The target is an ABM domain-containing protein from Actinomycetes.

Target sequence: MTGAVTARAADVVIYVDHSDILPDRLDELKEGIRRVVAVIEEREPQLIAYGFHLDEERGRMTVTAVHPDSASLELHLGVGREEFRKLGGMITLRRIEVYGSIDERVRDLLEQKVEMLGVGEVVVTPRLAGFARTTAAR

Starting binder sequence: SIRELLAALLAYLERQLAEAEKAASDPEAIARLIARLKRRAAAVERKSGGDPRFVRYRRMAERVDGSSESLIEVLRELIRDVRRDLRAES

Predicted starting complex, target first:
Amino acid sequence: MTGAVTARAADVVIYVDHSDILPDRLDELKEGIRRVVAVIEEREPQLIAYGFHLDEERGRMTVTAVHPDSASLELHLGVGREEFRKLGGMITLRRIEVYGSIDERVRDLLEQKVEMLGVGEVVVTPRLAGFARTTAAR
Amino acid sequence: SIRELLAALLAYLERQLAEAEKAASDPEAIARLIARLKRRAAAVERKSGGDPRFVRYRRMAERVDGSSESLIEVLRELIRDVRRDLRAES
């Protein structure tokens, strides 16, 4: 039986965003994405999962992140701000979806991200029920 | 596009009105919602390239005087105007 590391499943915050990729910017975007991932991987060891997903045929980008709590999302929004800004010339951010609980400061930071990178909406949906499992490092 | 900006703004305004009505007796929540509205209105005006409709929406947002009543009144006016302008884009 693997030992679950935390009983803090209620604190987990799932982040998803959706962007359109601007014309003729795909190759440049891919390079920018790789650099952002490297920076975030180095600077945010708390981040459970982080990924960029490209639908090249439809010109869409989706970013996903799994945070242990709202504070992790806040840290990410600060640590990553300059890297997100660099992507701003290659995408239009359409929508941020957050599942879980975040405080008002984090909500304001998400609104600012949408305003910087696009003009879409921020939708926060609280968890009614659920669980999360992490495996303790050996 | 202008149509996409109008639709996004309308969805935003409808959510903010619901939040403002629920938080009407909470001055700090109202202050946060007012600041958020003014920031969003300025941002969409910039993204529109200064389109006169979005300039007008920003001016309407700037009229909010810090009270919940003023915020709710302005949100309702904005929703009405944005819906009208969105229909005109059809």

All structures and all shifts in binding described here are computed, and none has been checked by experiment.

## Step 1: R39H

Changing R39 to histidine in the binder's second helix makes predicted binding far weaker. The arginine forms salt bridges with target D108 and E115 and lies against Q112, whereas the variant cannot be placed reliably on the target. Histidine is shorter and mostly uncharged at neutral pH, so it probably cannot hold both carboxylates. The starting design remains the baseline.

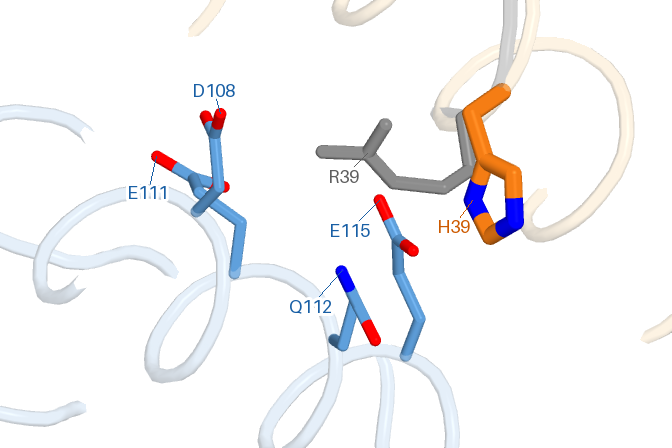
R39H overlaid on the earlier pose, with the old side chain in gray, the new one in orange and target D108, E111, Q112 and E115 in blue. The close-ups each come from a single predicted structure, whose polar contacts are dashed; the text counts only contacts that most of the models share.

## Step 2: K47R

With K47R, farther along helix 2, predicted binding is improved. Both side chains rest against the target loop at G118 and V119, so the contacts do not explain the gain. Arginine keeps the positive charge, and its broad guanidinium group may fit the loop better. The change joins the baseline.

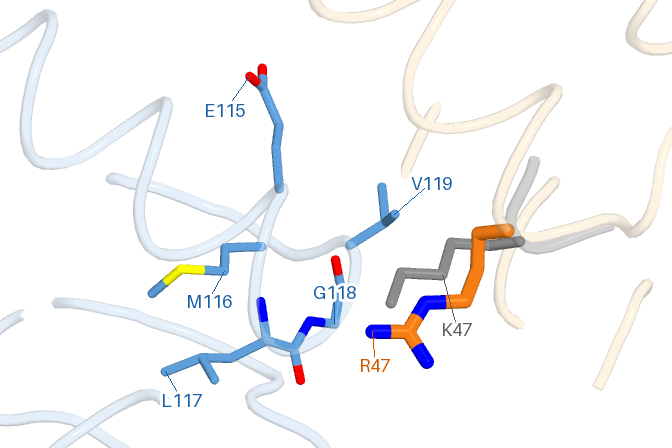
K47R beside target residues E115 through V119.

## Step 3: R32S

R32S, also in helix 2, sharply reduces predicted binding. Binder R32 lies against target E104 and forms a salt bridge with it; with serine, the binding arrangement becomes uncertain. Serine has neither the charge nor the reach for this pairing, which suggests that R32 is an anchor.

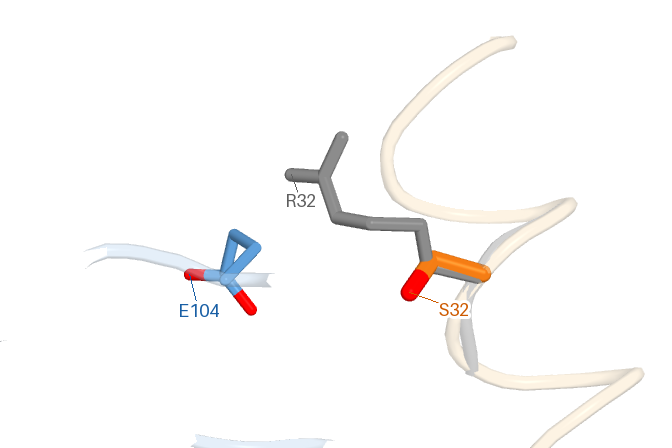
R32S overlaid on the earlier pose, near target E104.

## Step 4: A8R, R32D and E69R

The combination of A8R, R32D and E69R is far inferior by the score. In the baseline, A8 in helix 1 just grazes target V119, R32 pairs with target E104, and E69 in helix 4 makes no lasting contact. The variant has no dependable placement. An aspartate facing E104 could be repelled, but the loss cannot be assigned to any one change.

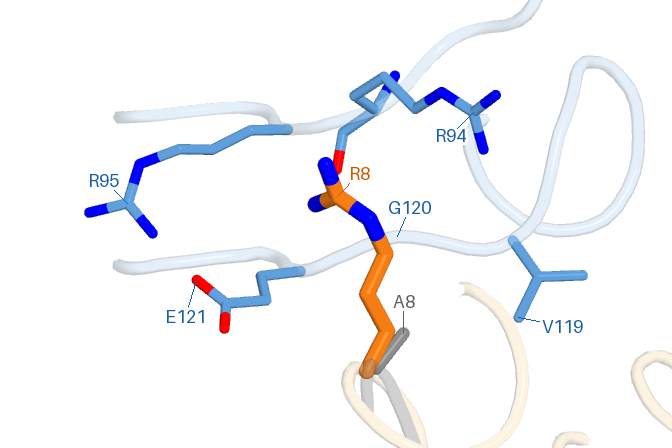
A8R overlaid on the earlier pose, near target R94, R95, V119, G120 and E121.

## Step 5: R36I

Predicted binding is much weaker with R36I. This helix 2 arginine bridges target E104 and D108, although it also sits near the positive charge of target R107. Isoleucine leaves the complex poorly defined. Any relief from repulsion is apparently outweighed by putting a short, nonpolar side chain among acidic groups.

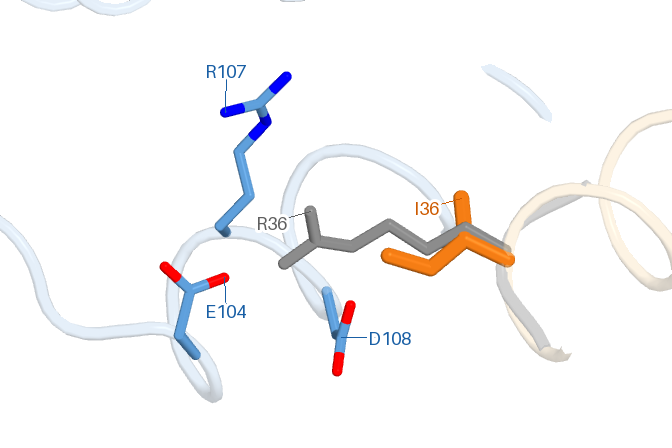
R36I overlaid on the earlier pose, near target E104, R107 and D108.

## Step 6: R40V

One helical turn farther on, R40V greatly reduces predicted binding. The arginine forms salt bridges with target E111 and E115 and a hydrogen bond to the backbone of G120, linking the target's helix and loop. A valine side chain can do none of this, which probably explains why no convincing complex emerges. R40 stays.

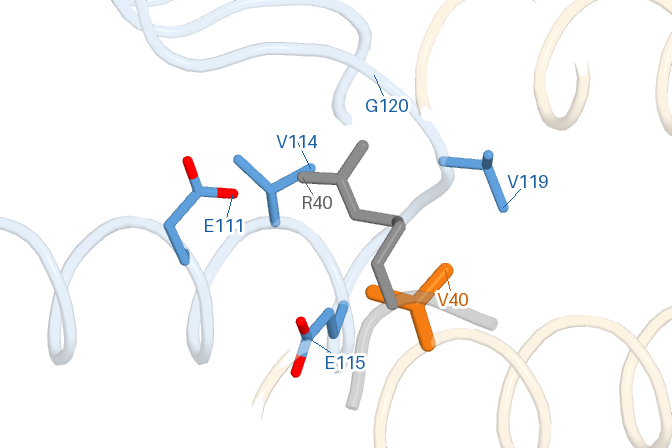
R40V with target E111, V114, E115, V119 and G120.

## Step 7: E69R

Made alone, E69R leaves predicted binding essentially unchanged. Neither side chain at this helix 4 position touches the target consistently, and the change is not kept. The result suggests that the loss in step 4 comes from A8R, R32D or both.

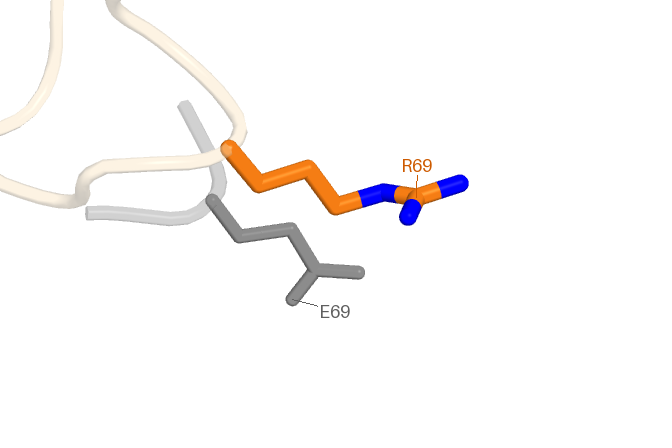
E69R, with no target residue near enough to show.

## Step 8: L71A

L71A, also in helix 4, weakens predicted binding. Neither residue has a persistent target contact, yet the interface shifts. Binder R36 loses its salt bridge to target D108, and binder V44 loses contact with target V119 while A8 gains it. The leucine may support the fold that positions the binding helices, and it is retained.

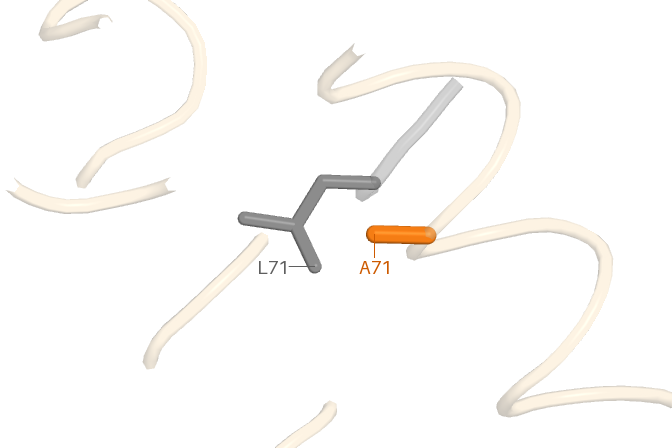
L71A, with no target residue close enough to appear.

## Step 9: E4Y, Y12W and R15Q

Three changes in helix 1, E4Y, Y12W and R15Q, together give stronger predicted binding. E4 has a salt bridge to target R94, whereas Y4 lies against that arginine and hydrogen-bonds to the backbone of target V119. Y12 only brushes target E111, but W12 forms a hydrogen bond with it. R15 pairs with target E121, while Q15 instead bonds to the backbone of target V122.

Binder R36 and R40 also gain close contact with target E111 and E115, respectively. Aromatic and neutral polar groups thus seem to suit this part of the site, although their separate contributions are unknown. All three changes enter the baseline.

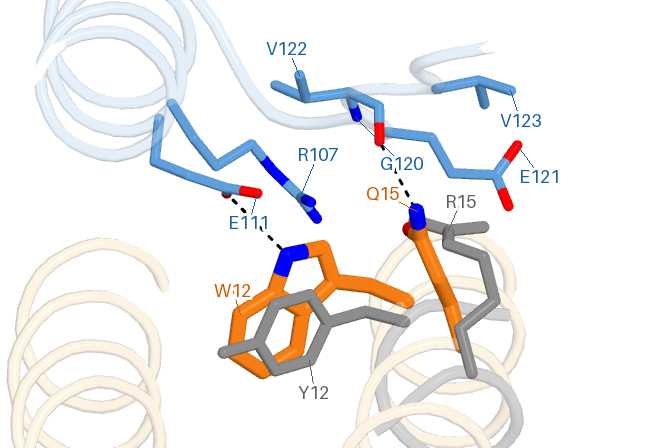
R15Q and Y12W with target R107, E111 and G120 through V123.

## Step 10: A11S, R39H and R47Y

When A11S, R39H and R47Y are combined, predicted binding is greatly reduced. In the baseline, A11 scarcely reaches target E121, R39 pairs with target D108, and R47 covers target G118 and V119. The variant's position on the target is uncertain. R39H could suffice for the loss, given step 1, so the other two changes cannot be judged. None is kept.

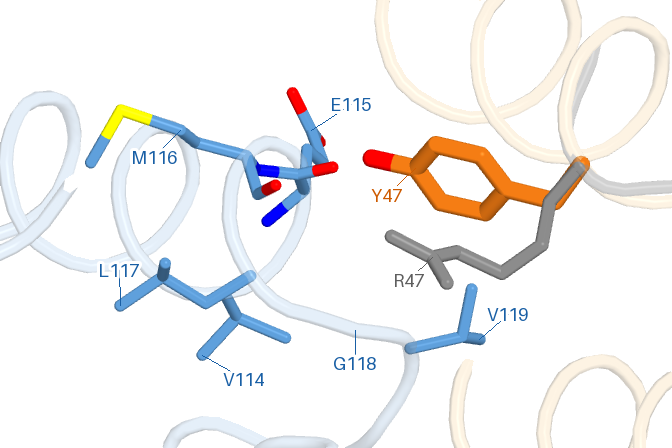
R47Y overlaid on the earlier pose, beside target V114 through V119.

## Step 11: A11M

The helix 1 variant A11M is far inferior by the score and is set aside. Alanine and methionine both make only marginal contact with target E121, so the contacts offer no explanation. There may be little room for a long side chain here.

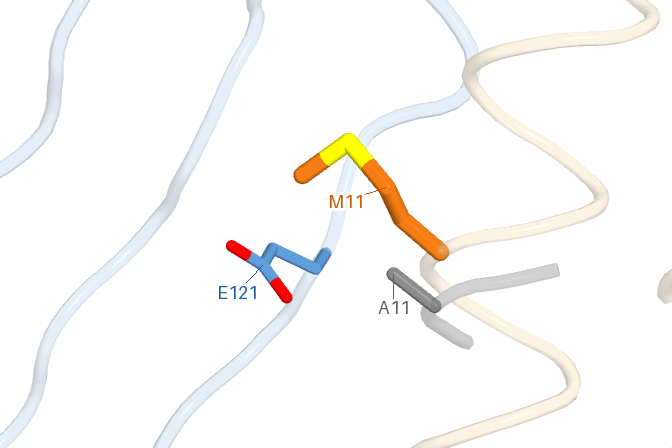
A11M near target E121.

## Step 12: V44M

V44M in helix 2 improves predicted binding. Like valine, methionine sits against target V119, but its longer, flexible chain may fit that nonpolar side chain better. Binder Y4 and A8 now also press against V119, and R47 gains a hydrogen bond to the backbone of target G118.

In exchange, Y4 loses its backbone hydrogen bond to V119, R36 its salt bridge to target E104, and R40 its packing against target E115. Closer enclosure of the loop appears to outweigh these costs, and M44 is carried forward.

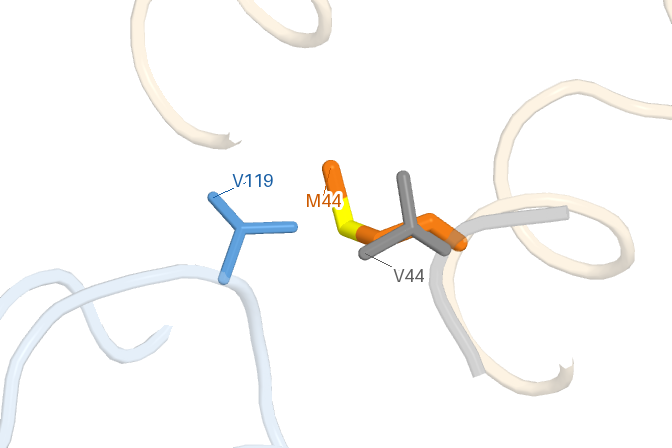
V44M beside target V119.

## Step 13: L5P

Predicted binding is weaker with L5P in helix 1. Leucine only skims target V119, whereas proline lies against both R94 and V119. Binder R40 gains contact with target V114, but A8 loses its contact with V119. Proline lacks a backbone amide hydrogen and may distort the helix enough to offset its added contacts. L5 stays.

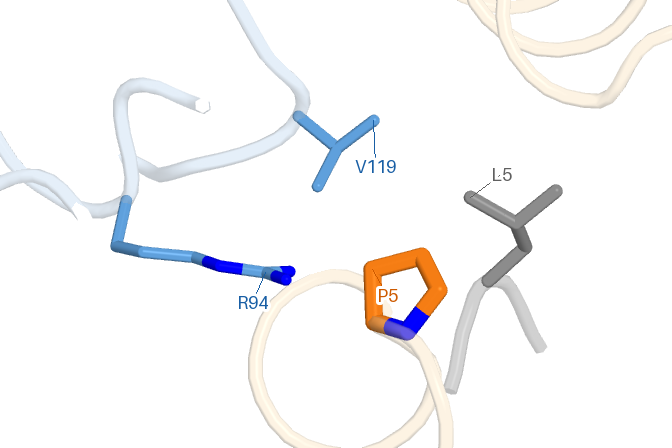
L5P with target R94 and V119.

## Step 14: M44S

M44S reduces predicted binding. Serine no longer maintains the contact with target V119 that both valine and methionine provide. Taken together, the three residues suggest that this position needs a nonpolar side chain large enough to reach the loop. The baseline keeps methionine.

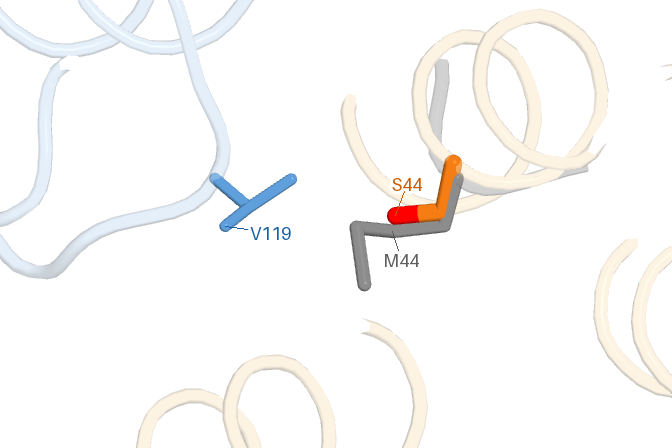
M44S near target V119.

## Step 15: R32Y

With R32Y, predicted binding is far weaker. The baseline arginine still pairs with target E104, and the tyrosine variant cannot be positioned with any certainty. Since small serine and bulky tyrosine both fare badly, positive charge is probably what matters here. R32 is retained.

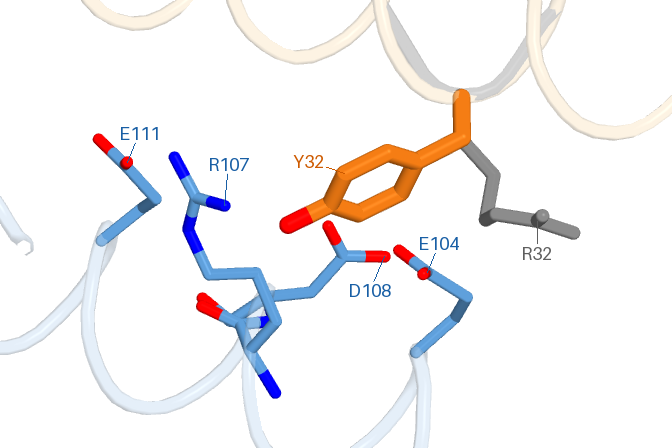
R32Y overlaid on the earlier pose, near target E104, R107, D108 and E111.

## Step 16: Y4R, R32T and R47I

Together, Y4R, R32T and R47I sharply reduce predicted binding. In the baseline, Y4 contacts target R94 and V119, R32 pairs with target E104, and R47 lies along the loop and bonds to the backbone of target G118. No reliable complex results. Losing the charge at position 32 is a likely cause, though R4 might also repel R94 and isoleucine has no side-chain hydrogen bond donor. These effects cannot be separated, and the baseline stands.

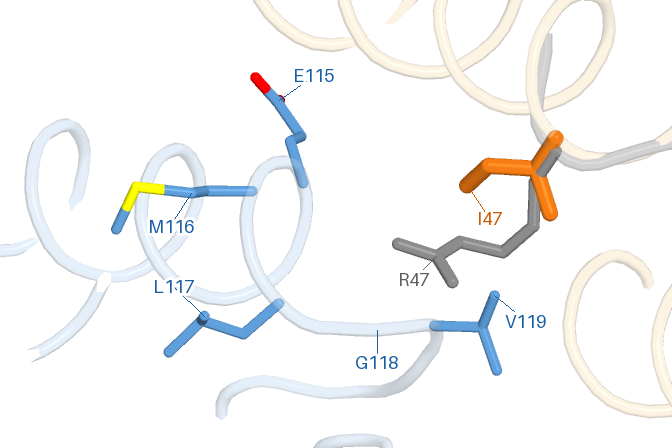
R47I overlaid on the earlier pose, beside target E115 through V119.

## Step 17: A11P

A11P is superior by the score and is kept. Proline, like alanine, only grazes target E121, and the differences appear elsewhere. Binder Y4 leaves target V119, gaining a hydrogen bond to D20 and contact with T92, while binder R39 settles against target E115. Proline often disrupts helices, but here its compact ring may adjust helix 1 favorably without the length of methionine.

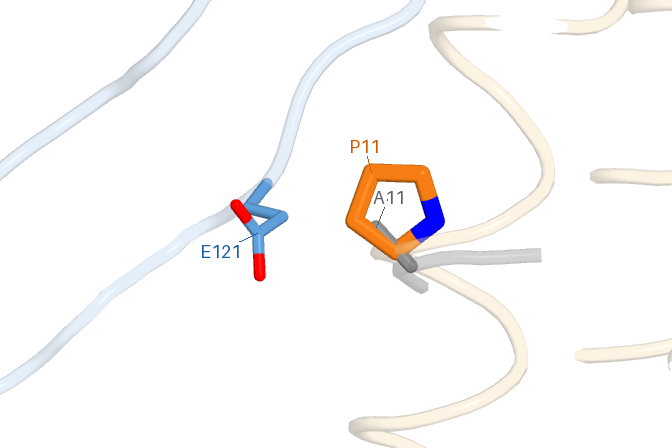
A11P near target E121.

## The resulting design

The best design carries E4Y, A11P, Y12W, R15Q, V44M and K47R. Its predicted binding is far stronger than that of the starting design, and its interface is modelled with confidence.

Final binder sequence: SIRYLLAALLPWLEQQLAEAEKAASDPEAIARLIARLKRRAAAMERRSGGDPRFVRYRRMAERVDGSSESLIEVLRELIRDVRRDLRAES

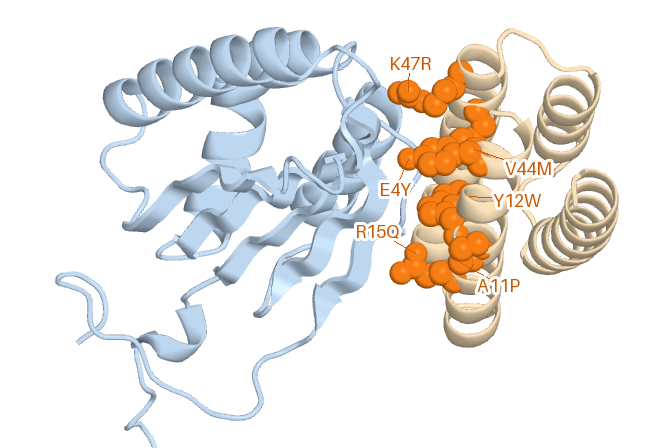
The whole final complex, with the target in pale blue, the binder in pale orange and the side chains that differ from the start as orange spheres.

## What the target wants

The predictions favor a row of arginines at binder positions 32, 36, 39 and 40, facing the target's acidic helix from E104 to E115. Every replacement tried in this row greatly weakens predicted binding. In the final model, R32, R39 and R40 form salt bridges, while R36 rests against target E111. Binder E19 complements target R107, although its importance is untested.

Around the target's V119 loop, the predictions favor nonpolar contact combined with hydrogen bonds to the backbone. Binder A8 and M44 meet V119, and R40 and R47 bond to the main chain in and beside the loop. On helix 1, the favored set is an aromatic Y4 near target D20, T92 and R94, an aromatic W12 near E111 and E121, and a neutral, polar Q15 at the V122 backbone.

The changes to avoid are those that remove charge from the arginine row, put a small polar residue at position 44, place a long side chain at position 11, or trim L71 outside the interface. Proline must be judged by location: the predictions favor it at position 11 and disfavor it at position 5.